Engineer: What is the target?

Analyst: A DUF427 domain-containing protein, possibly just one domain of it. The site is a patch of strands and loops that mixes aromatic, polar and charged side chains.

Engineer: The target sequence is MSTGHRITIEQGTEHVRVVRDGQTIAESHSPLLLRETGCPVRYYLPPEDVRTELLTPSDTSTHCPFKGDASYWSLAGAPDLVWAYPTPKAEVAQVKDHFCFYDTEVVAA

The starting binder, a nanobody, is DVQLQASGGGSVQAGGSLRLSCVASQNISVFAAMGWYRQVPGSQRERVALIGKSGTDYAGSVEGRFTISRDNAKNSIYLQMNNLKPEDSAVYYCRAMNQHEYWGQGTQVTVSS

Predicted complex (target, then binder):
């Protein structure tokens, strides 16, 4: 484990939803919860829970020394709101091909 | 370590204009997206405008009236707000995102009838 930087992943059961302009883009009862130093909790959604036909691939890529290279998608013209790790590093292999959105909401139970 | 400083808020009559600025303490090209959010007391922050490498995005309520722009040389983004309405009154926050996310301090915009 790197000193001072920590990542943990747990299988969640929270009901989460991504809504934009009244349209549900993704909805899941099986998010992975990724907790990382310096970040809010992130909900990584299985691809089957995401309306991938609404996503447009982007040329944007970022590198995380702990997670690997992220690919990004745009959503109805909104730039780079969605990312995933197609080839994640071994420590976070669980997130492979799960989509993460900046503005994911937890639906009240 | 990333600091965002927002400014340019104030009071204005309906129909007027304001320009918000957000200066980052580092090169803004490292962010996948930056933008402006706003919050009215008792509500969650709502997206106003985003800018990234692949384009811009606006909330429907501000489209056609607000324009987001970026100046990489000044490490800044801006929000030009035209034809302001009382409904635009809020605290406006600058956000920068590279999966880590950073928020500036808010700047108050107040639009009078």
């Amino acid at each position: 484990m790197s000193t001072g930087h920590r990542i943990t992943i747990e299988q969640g059961t929270e009901h989460v939803r991504v809504v934009r302009d009244g349209q549900t883009i993704a909805e899941s009862h099986s998010p992975l919860l990724l907790r990382e130093t310096g970040c809010p909790v992130r909900y990584y959604l299985p691809p089957e829970d995401v309306r991938t036909e609404l996503l447009t691939p982007s040329d944007t890529s970022t590198h995380c020394p702990f997670k690997g290279d992220a690919s990004y998608w745009s959503l109805a013209g909104a730039p780079d709101l969605v990312w995933a790790y197609p080839t994640p590093k071994a420590e976070v292999a669980q997130v492979k091909d799960h989509f993460c959105f900046y503005d994911t909401e937890v639906v009240a139970a | 370590d990333v600091q965002l400083q927002a400014s340019g808020g104030g009071s204005v009559q309906a129909g007027g204009s304001l320009r918000l600025s957000c200066v980052a303490s580092q090169n803004i090209s490292v962010f996948a997206a930056m933008g402006w959010y706003r919050q009215v007391p008792g509500s969650q922050r709502e997206r106003v405008a985003l800018i990234g490498k692949s384009g811009t995005d606006y909330a429907g309520s501000v489209e056609g009236r607000f324009t987001i722009s970026r100046d990489n040389a000044k490490n800044s983004i801006y929000l030009q707000m035209n034809n302001l309405k009382p409904e635009d009154s809020a605290v406006y926050y600058c956000r920068a995102m590279n999966q880590h996310e950073y928020w500036g301090q808010g700047t108050q915009v107040t639009v009078s009838s």

Analyst: Numbering runs sequentially along each chain, without an antibody scheme. All structures and outcomes here are computed, and none is measured.

Engineer: Take L50M with Q99L. The binder's Leu50, in CDR2, rests on target Pro79 and Leu81. Its Gln99, in CDR3, hydrogen-bonds to Tyr72, Trp83 and Tyr85, and through backbone to Arg42 and Tyr102. Which is predicted to bind more tightly, variant or parent sequence?

Analyst: The parent sequence, by a wide predicted margin. The variant cannot be placed reliably. Leucine lacks glutamine's hydrogen-bonding amide, a plausible cost, though methionine may contribute.

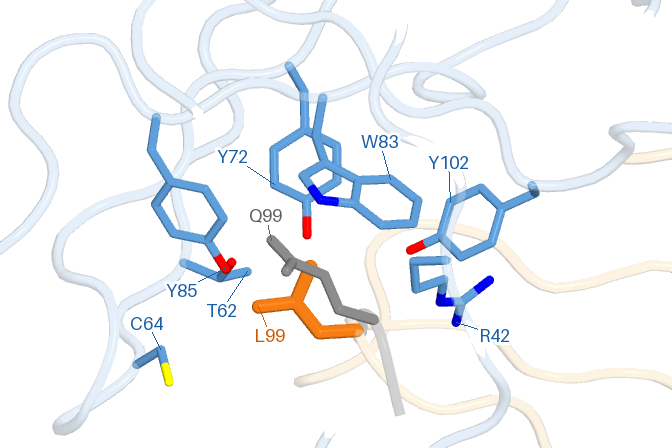
Q99L near target Arg42, Tyr72, Trp83 and Tyr85, with the old side chain gray, the new one orange and target residues blue. In every panel, a dashed line is a polar contact in that particular model; the discussion ignores those that don't recur across predictions.

Engineer: Could V30I with H100Y tighten the modelled hold? Binder Val30, in CDR1, has no steady contact, and His100, in CDR3, lies against target Cys39.

Analyst: Yes, a tighter hold is predicted, and this becomes the parent sequence. Ile30 only grazes Thr62. Tyr100 hydrogen-bonds to Glu36 and Lys67, contacts Cys39 and Cys64, and makes a backbone bond to Tyr102. Its larger ring and hydroxyl may explain the gain, although neither mutation is isolated.

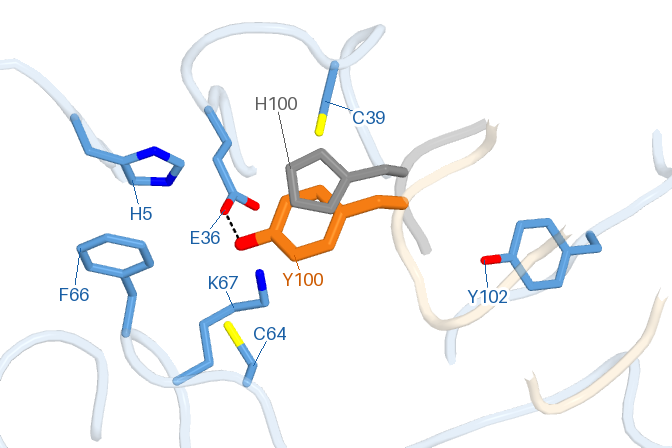
H100Y near target Glu36, Cys39, Cys64 and Lys67.

Engineer: What do T56I and R95Y do to computed affinity? Binder Thr56, in CDR2, brushes target Gly77 and Pro79, while Arg95, in CDR3, forms a salt bridge with Asp103.

Analyst: They lower predicted affinity sharply, leaving no dependable binding arrangement. Tyrosine cannot replace the positive charge facing Asp103, which may be part of the cause.

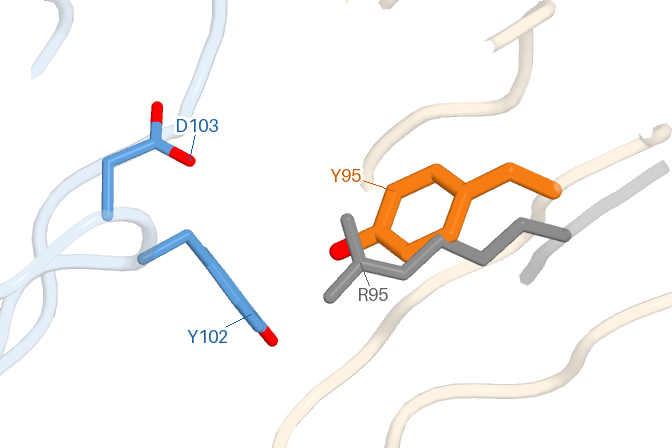
R95Y near target Tyr102 and Asp103.

Engineer: Compare Q99H plus Y100G with the parent sequence. Binder Gln99 now hydrogen-bonds to target Thr62, Tyr72 and Tyr85, and Tyr100 to Glu36 and Lys67. Which is expected to bind more tightly?

Analyst: The parent sequence is predicted to. His99 just lies against Cys64, and Gly100 scarcely reaches Arg42. Losing the hydrogen bonds at both positions probably weakens CDR3's grip.

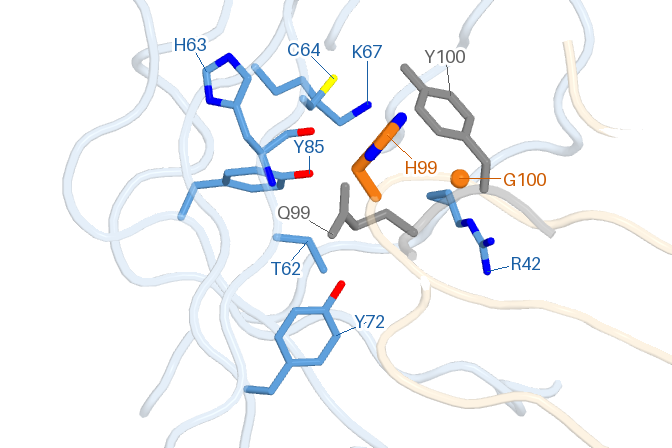
Q99H and Y100G near target Arg42, Cys64, Lys67 and Tyr72.

Engineer: Could L50V with Y100F give a tighter predicted hold? Binder Leu50 covers target Pro79 and Leu81, and Tyr100 bonds to Glu36 and Lys67.

Analyst: No, the modelled hold is much looser. The shorter Val50 only skims Pro79. Phe100 sits against His5, Glu36 and Cys39 without tyrosine's hydrogen bonds, and Gln99 loses its bonds to Tyr72 and Tyr102. Either the shorter reach or the missing hydroxyl could be responsible.

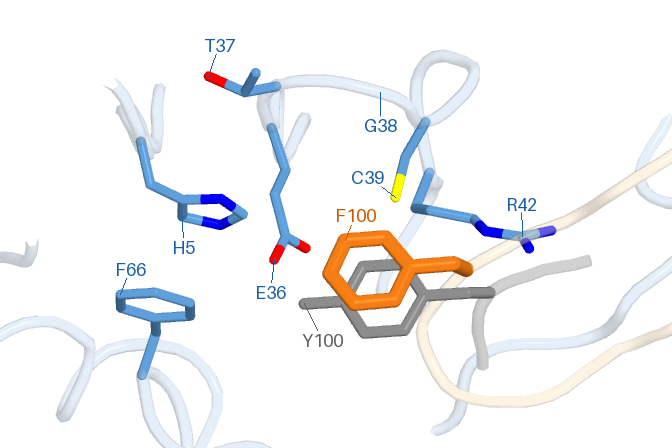
Y100F near target His5, Glu36 and Cys39.

Engineer: What about L50E with G52R? Binder Leu50 meets target Pro79 and Leu81, and Gly52, also in CDR2, lightly touches Pro79 and Asp80.

Analyst: Predicted affinity falls steeply, and no reliable complex emerges. Glutamate brings charge to a nonpolar contact, and arginine may be too bulky despite the nearby Asp80.

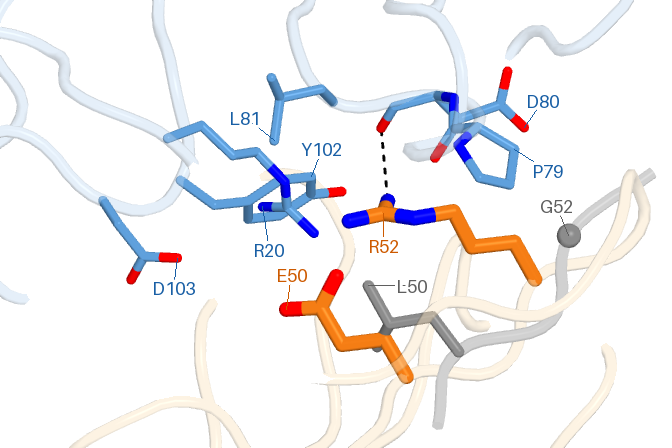
G52R and L50E near target Pro79, Asp80 and Leu81.

Engineer: Binder Ala33, in CDR1, just reaches target Pro79. Which is predicted to bind more tightly, A33L or the parent sequence?

Analyst: The prediction favors the parent sequence. Leu33 fits against Pro79 and Tyr102, but Gln99, while gaining Cys64, loses its bonds to Arg42 and Tyr72 and its packing with Trp83. The added bulk seems to help locally at CDR3's expense.

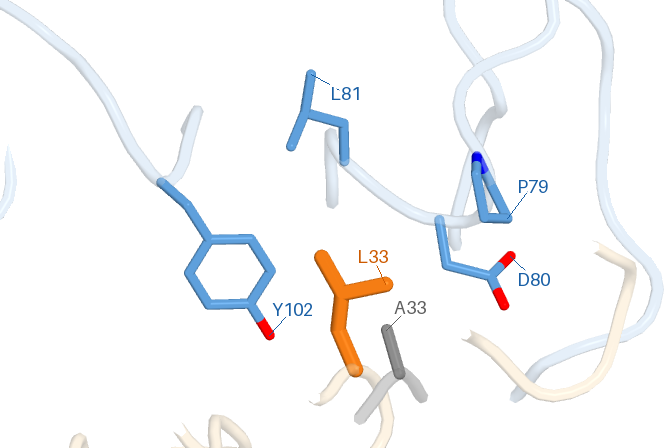
A33L near target Pro79 and Tyr102.

Engineer: Could A32V with G52T tighten the computed hold? Binder Ala32, in CDR1, rests against target Tyr72, and Gly52 brushes Pro79 and Asp80.

Analyst: No, a looser hold is expected. Val32 contacts Thr62 and Tyr72, Thr52 hydrogen-bonds to Asp80, and binder Arg47 gains a salt bridge with Asp103. However, Gln99 suffers the same losses as with A33L, which may outweigh those gains.

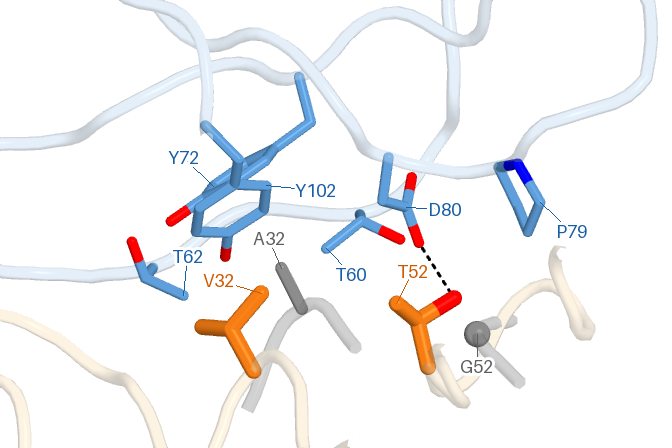
A32V and G52T near target Thr62, Tyr72 and Asp80.

Engineer: What does A33L with G52T do to modelled affinity? Binder Ala33 and Gly52 both skim target Pro79, and Gly52 also skims Asp80.

Analyst: It raises predicted affinity greatly, giving a new parent sequence. The binder shifts position. Leu33 and Ala32 lie against Tyr102, Thr52 hydrogen-bonds to Asp80, and Leu50 meets Asp103. Arg47 takes over the Asp103 salt bridge from Arg95, while Gln99 lets go of Tyr72 and Trp83.

Each mutation was previously in a variant predicted to be weaker. Adding Thr52 reverses the result of Leu33 alone, so the pair probably suits the shifted arrangement, with threonine's hydroxyl anchoring CDR2 as leucine covers the aromatic ring.

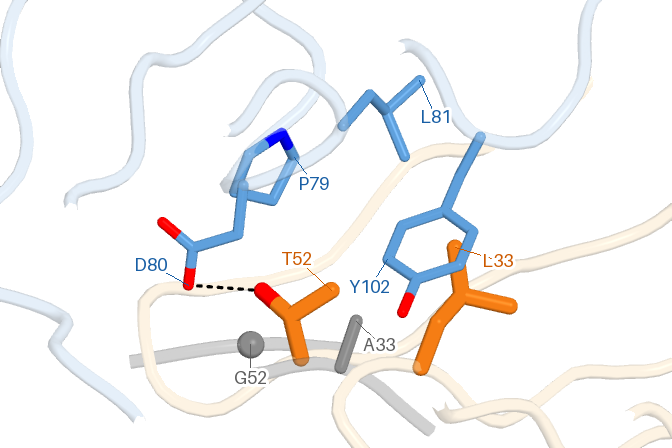
G52T and A33L near target Pro79, Asp80 and Tyr102.

Engineer: Compare A32L plus Y100V with that parent sequence. Binder Ala32 touches target Tyr72 and Tyr102, and Tyr100 now lies over Gly38 and Cys39. Which is expected to bind more tightly?

Analyst: The parent sequence, by far, in the prediction. Leu32 contacts Thr62 and Tyr72 but not Tyr102, and Val100 hardly reaches its loop. Binder Asn98 also loses a backbone bond to Arg42. Position 32 may be overfilled and position 100 underfilled.

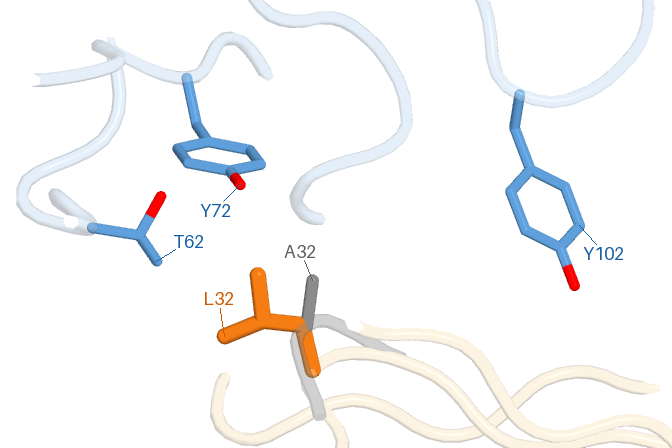
A32L near target Thr62, Tyr72 and Tyr102.

Engineer: Could L33P with S54T tighten the predicted hold? Binder Leu33 covers target Tyr102, and Ser54, in CDR2, hydrogen-bonds to Ser58, Thr60 and Asp80.

Analyst: No, the computed hold is far looser, with no trustworthy placement. Proline may distort the backbone, or threonine's extra methyl may crowd serine's polar niche.

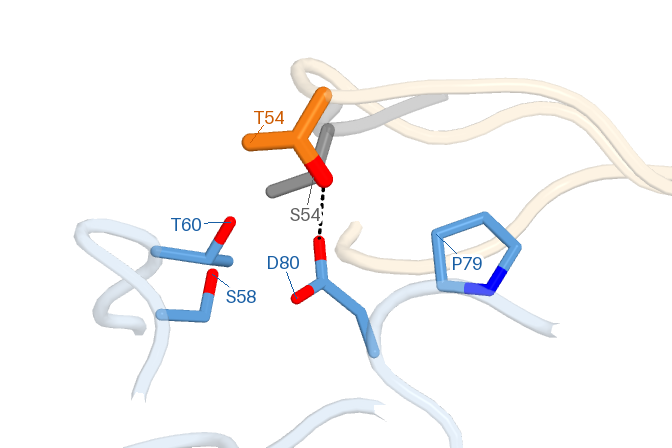
S54T near target Ser58, Thr60 and Asp80.

Engineer: Binder Glu101, in CDR3, has no lasting contact with the target. What does E101D do to computed affinity?

Analyst: It raises predicted affinity and joins the parent sequence. Asp101 keeps the charge on a shorter side chain and has no lasting contact either, so the contacts do not explain the gain.

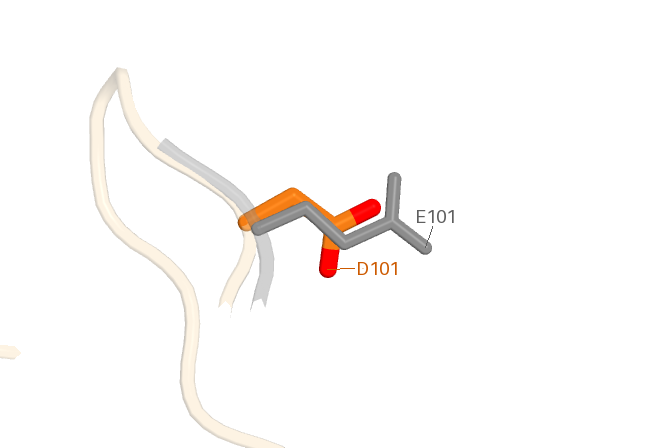
E101D, with no target residue close enough to be drawn.

Engineer: Which is expected to bind more tightly, L33I plus K53P or the parent sequence? Binder Leu33 rests on target Tyr102, and Lys53, in CDR2, brushes Thr60, Ser61, Thr62 and Asp80.

Analyst: The parent sequence is predicted to bind much more tightly. Ile33 contacts Leu81 and Trp83 instead, and Pro53 meets Thr60. Ala32 leaves Tyr102, and Arg95 replaces Arg47 and Leu50 at Asp103. Isoleucine's branching or proline's rigidity may undo the shifted fit.

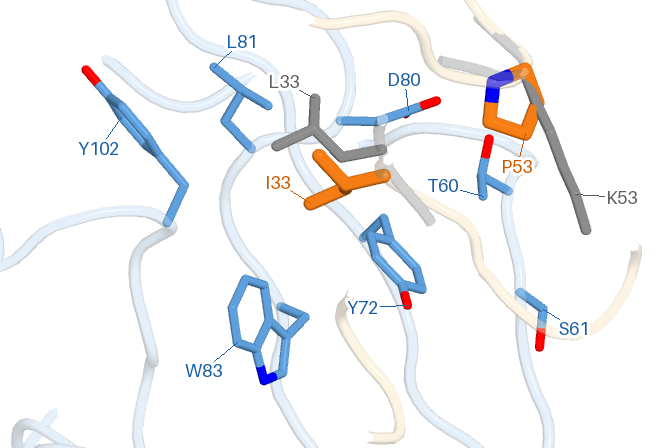
L33I and K53P near target Thr60, Leu81, Trp83 and Tyr102.

Engineer: Could Y100D give a tighter modelled hold? Binder Tyr100 lies across target Gly38 and Cys39.

Analyst: No, a much looser one is predicted. Asp100 keeps only Cys39, and Gln99 loses its own contact there. A small carboxylate probably covers this loop poorly, and nearby Glu36 may repel it.

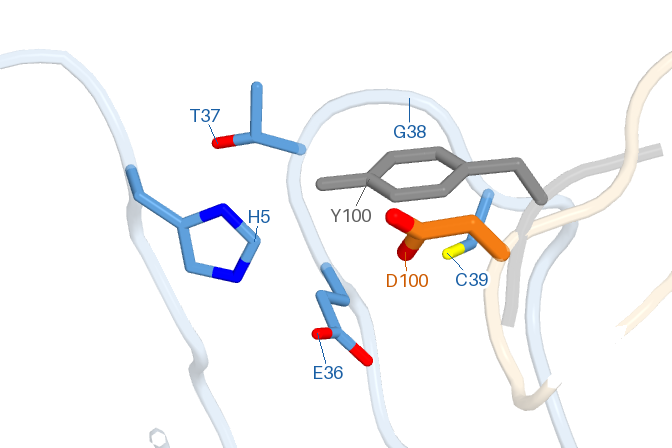
Y100D near target Glu36, Gly38 and Cys39.

Engineer: What does A32V alone do to expected affinity? Binder Ala32 sits against target Tyr102.

Analyst: Predicted affinity drops sharply. Val32 meets Tyr72 instead, Ser54 loses its backbone bond to Asp80, and Arg95 again replaces Arg47 and Leu50 at Asp103. Even a little extra bulk here appears to unseat the binder.

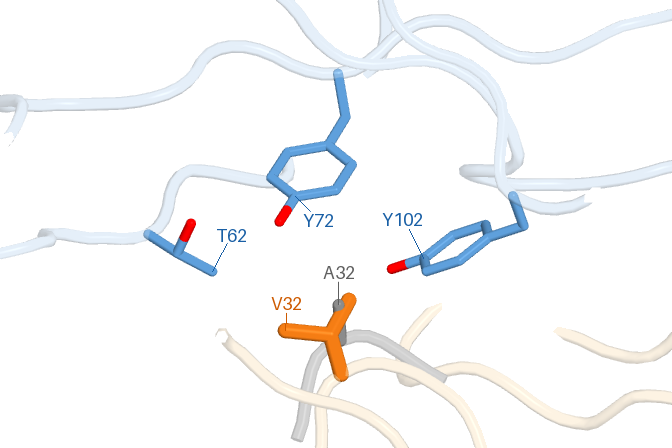
A32V near target Tyr72 and Tyr102.

Engineer: Compare L33R plus Y100K with the parent sequence. Binder Leu33 contacts target Tyr102, and Tyr100 contacts Gly38 and Cys39. Which is predicted to bind more tightly?

Analyst: The parent sequence, by a large computed margin. Both new side chains keep those contacts, and Arg33 adds a hydrogen bond to Pro79's backbone. Yet Ala32 leaves Tyr102, and Arg95 once more takes Asp103 from Arg47 and Leu50. Long, charged side chains may reach the same neighbors without supporting the same fit.

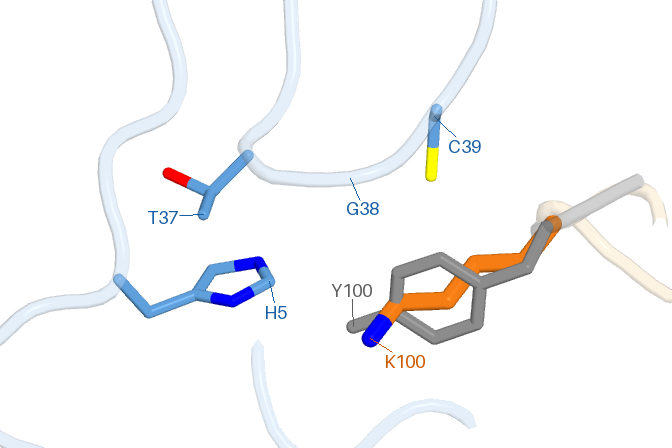
Y100K near target Gly38 and Cys39.

Engineer: Which design is best overall?

Analyst: The one carrying V30I, A33L, G52T, H100Y and E101D. It has a confidently modelled interface and is predicted to bind far better than the start.

Its sequence is DVQLQASGGGSVQAGGSLRLSCVASQNISIFALMGWYRQVPGSQRERVALITKSGTDYAGSVEGRFTISRDNAKNSIYLQMNNLKPEDSAVYYCRAMNQYDYWGQGTQVTVSS

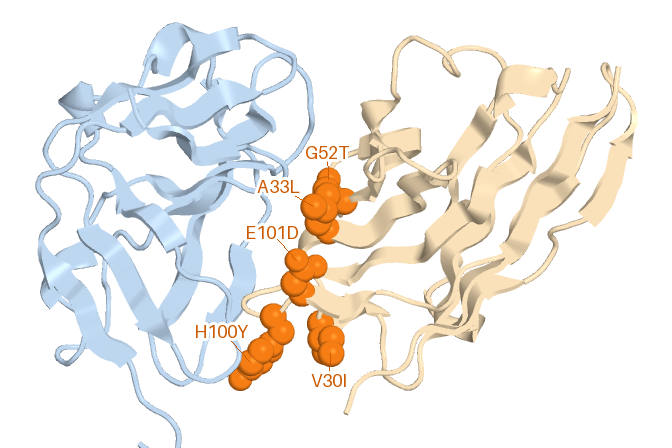
The final complex, with the target pale blue, the binder pale orange and side chains that differ from the start as orange spheres.

Engineer: So what does this target want from a binder?

Analyst: The predictions favor nonpolar cover for target Tyr102, from a small Ala32 alongside Leu33 and Met97. They favor Leu33 paired with Thr52, whose hydroxyl joins Ser54 in bonding to target Asp80.

Target Asp103 takes a hydrogen bond from the binder's framework Tyr37, packing from Leu50 and a salt bridge from framework Arg47. Arg47 also pairs with target Asp21, and binder Asp57 with target Arg20. In CDR3, Asn98 and Gln99 make backbone bonds to target Arg42, and Tyr100 spreads its ring over Gly38 and Cys39. Aspartate is preferred at binder position 101, for unclear reasons.

The predictions argue against enlarging Ala32 or putting aspartate at 100. Other replacements of Tyr100, changes to Leu50, Arg95 or Gln99, and prolines at 33 or 53 also fare poorly, though only in paired mutations, so their individual costs are uncertain.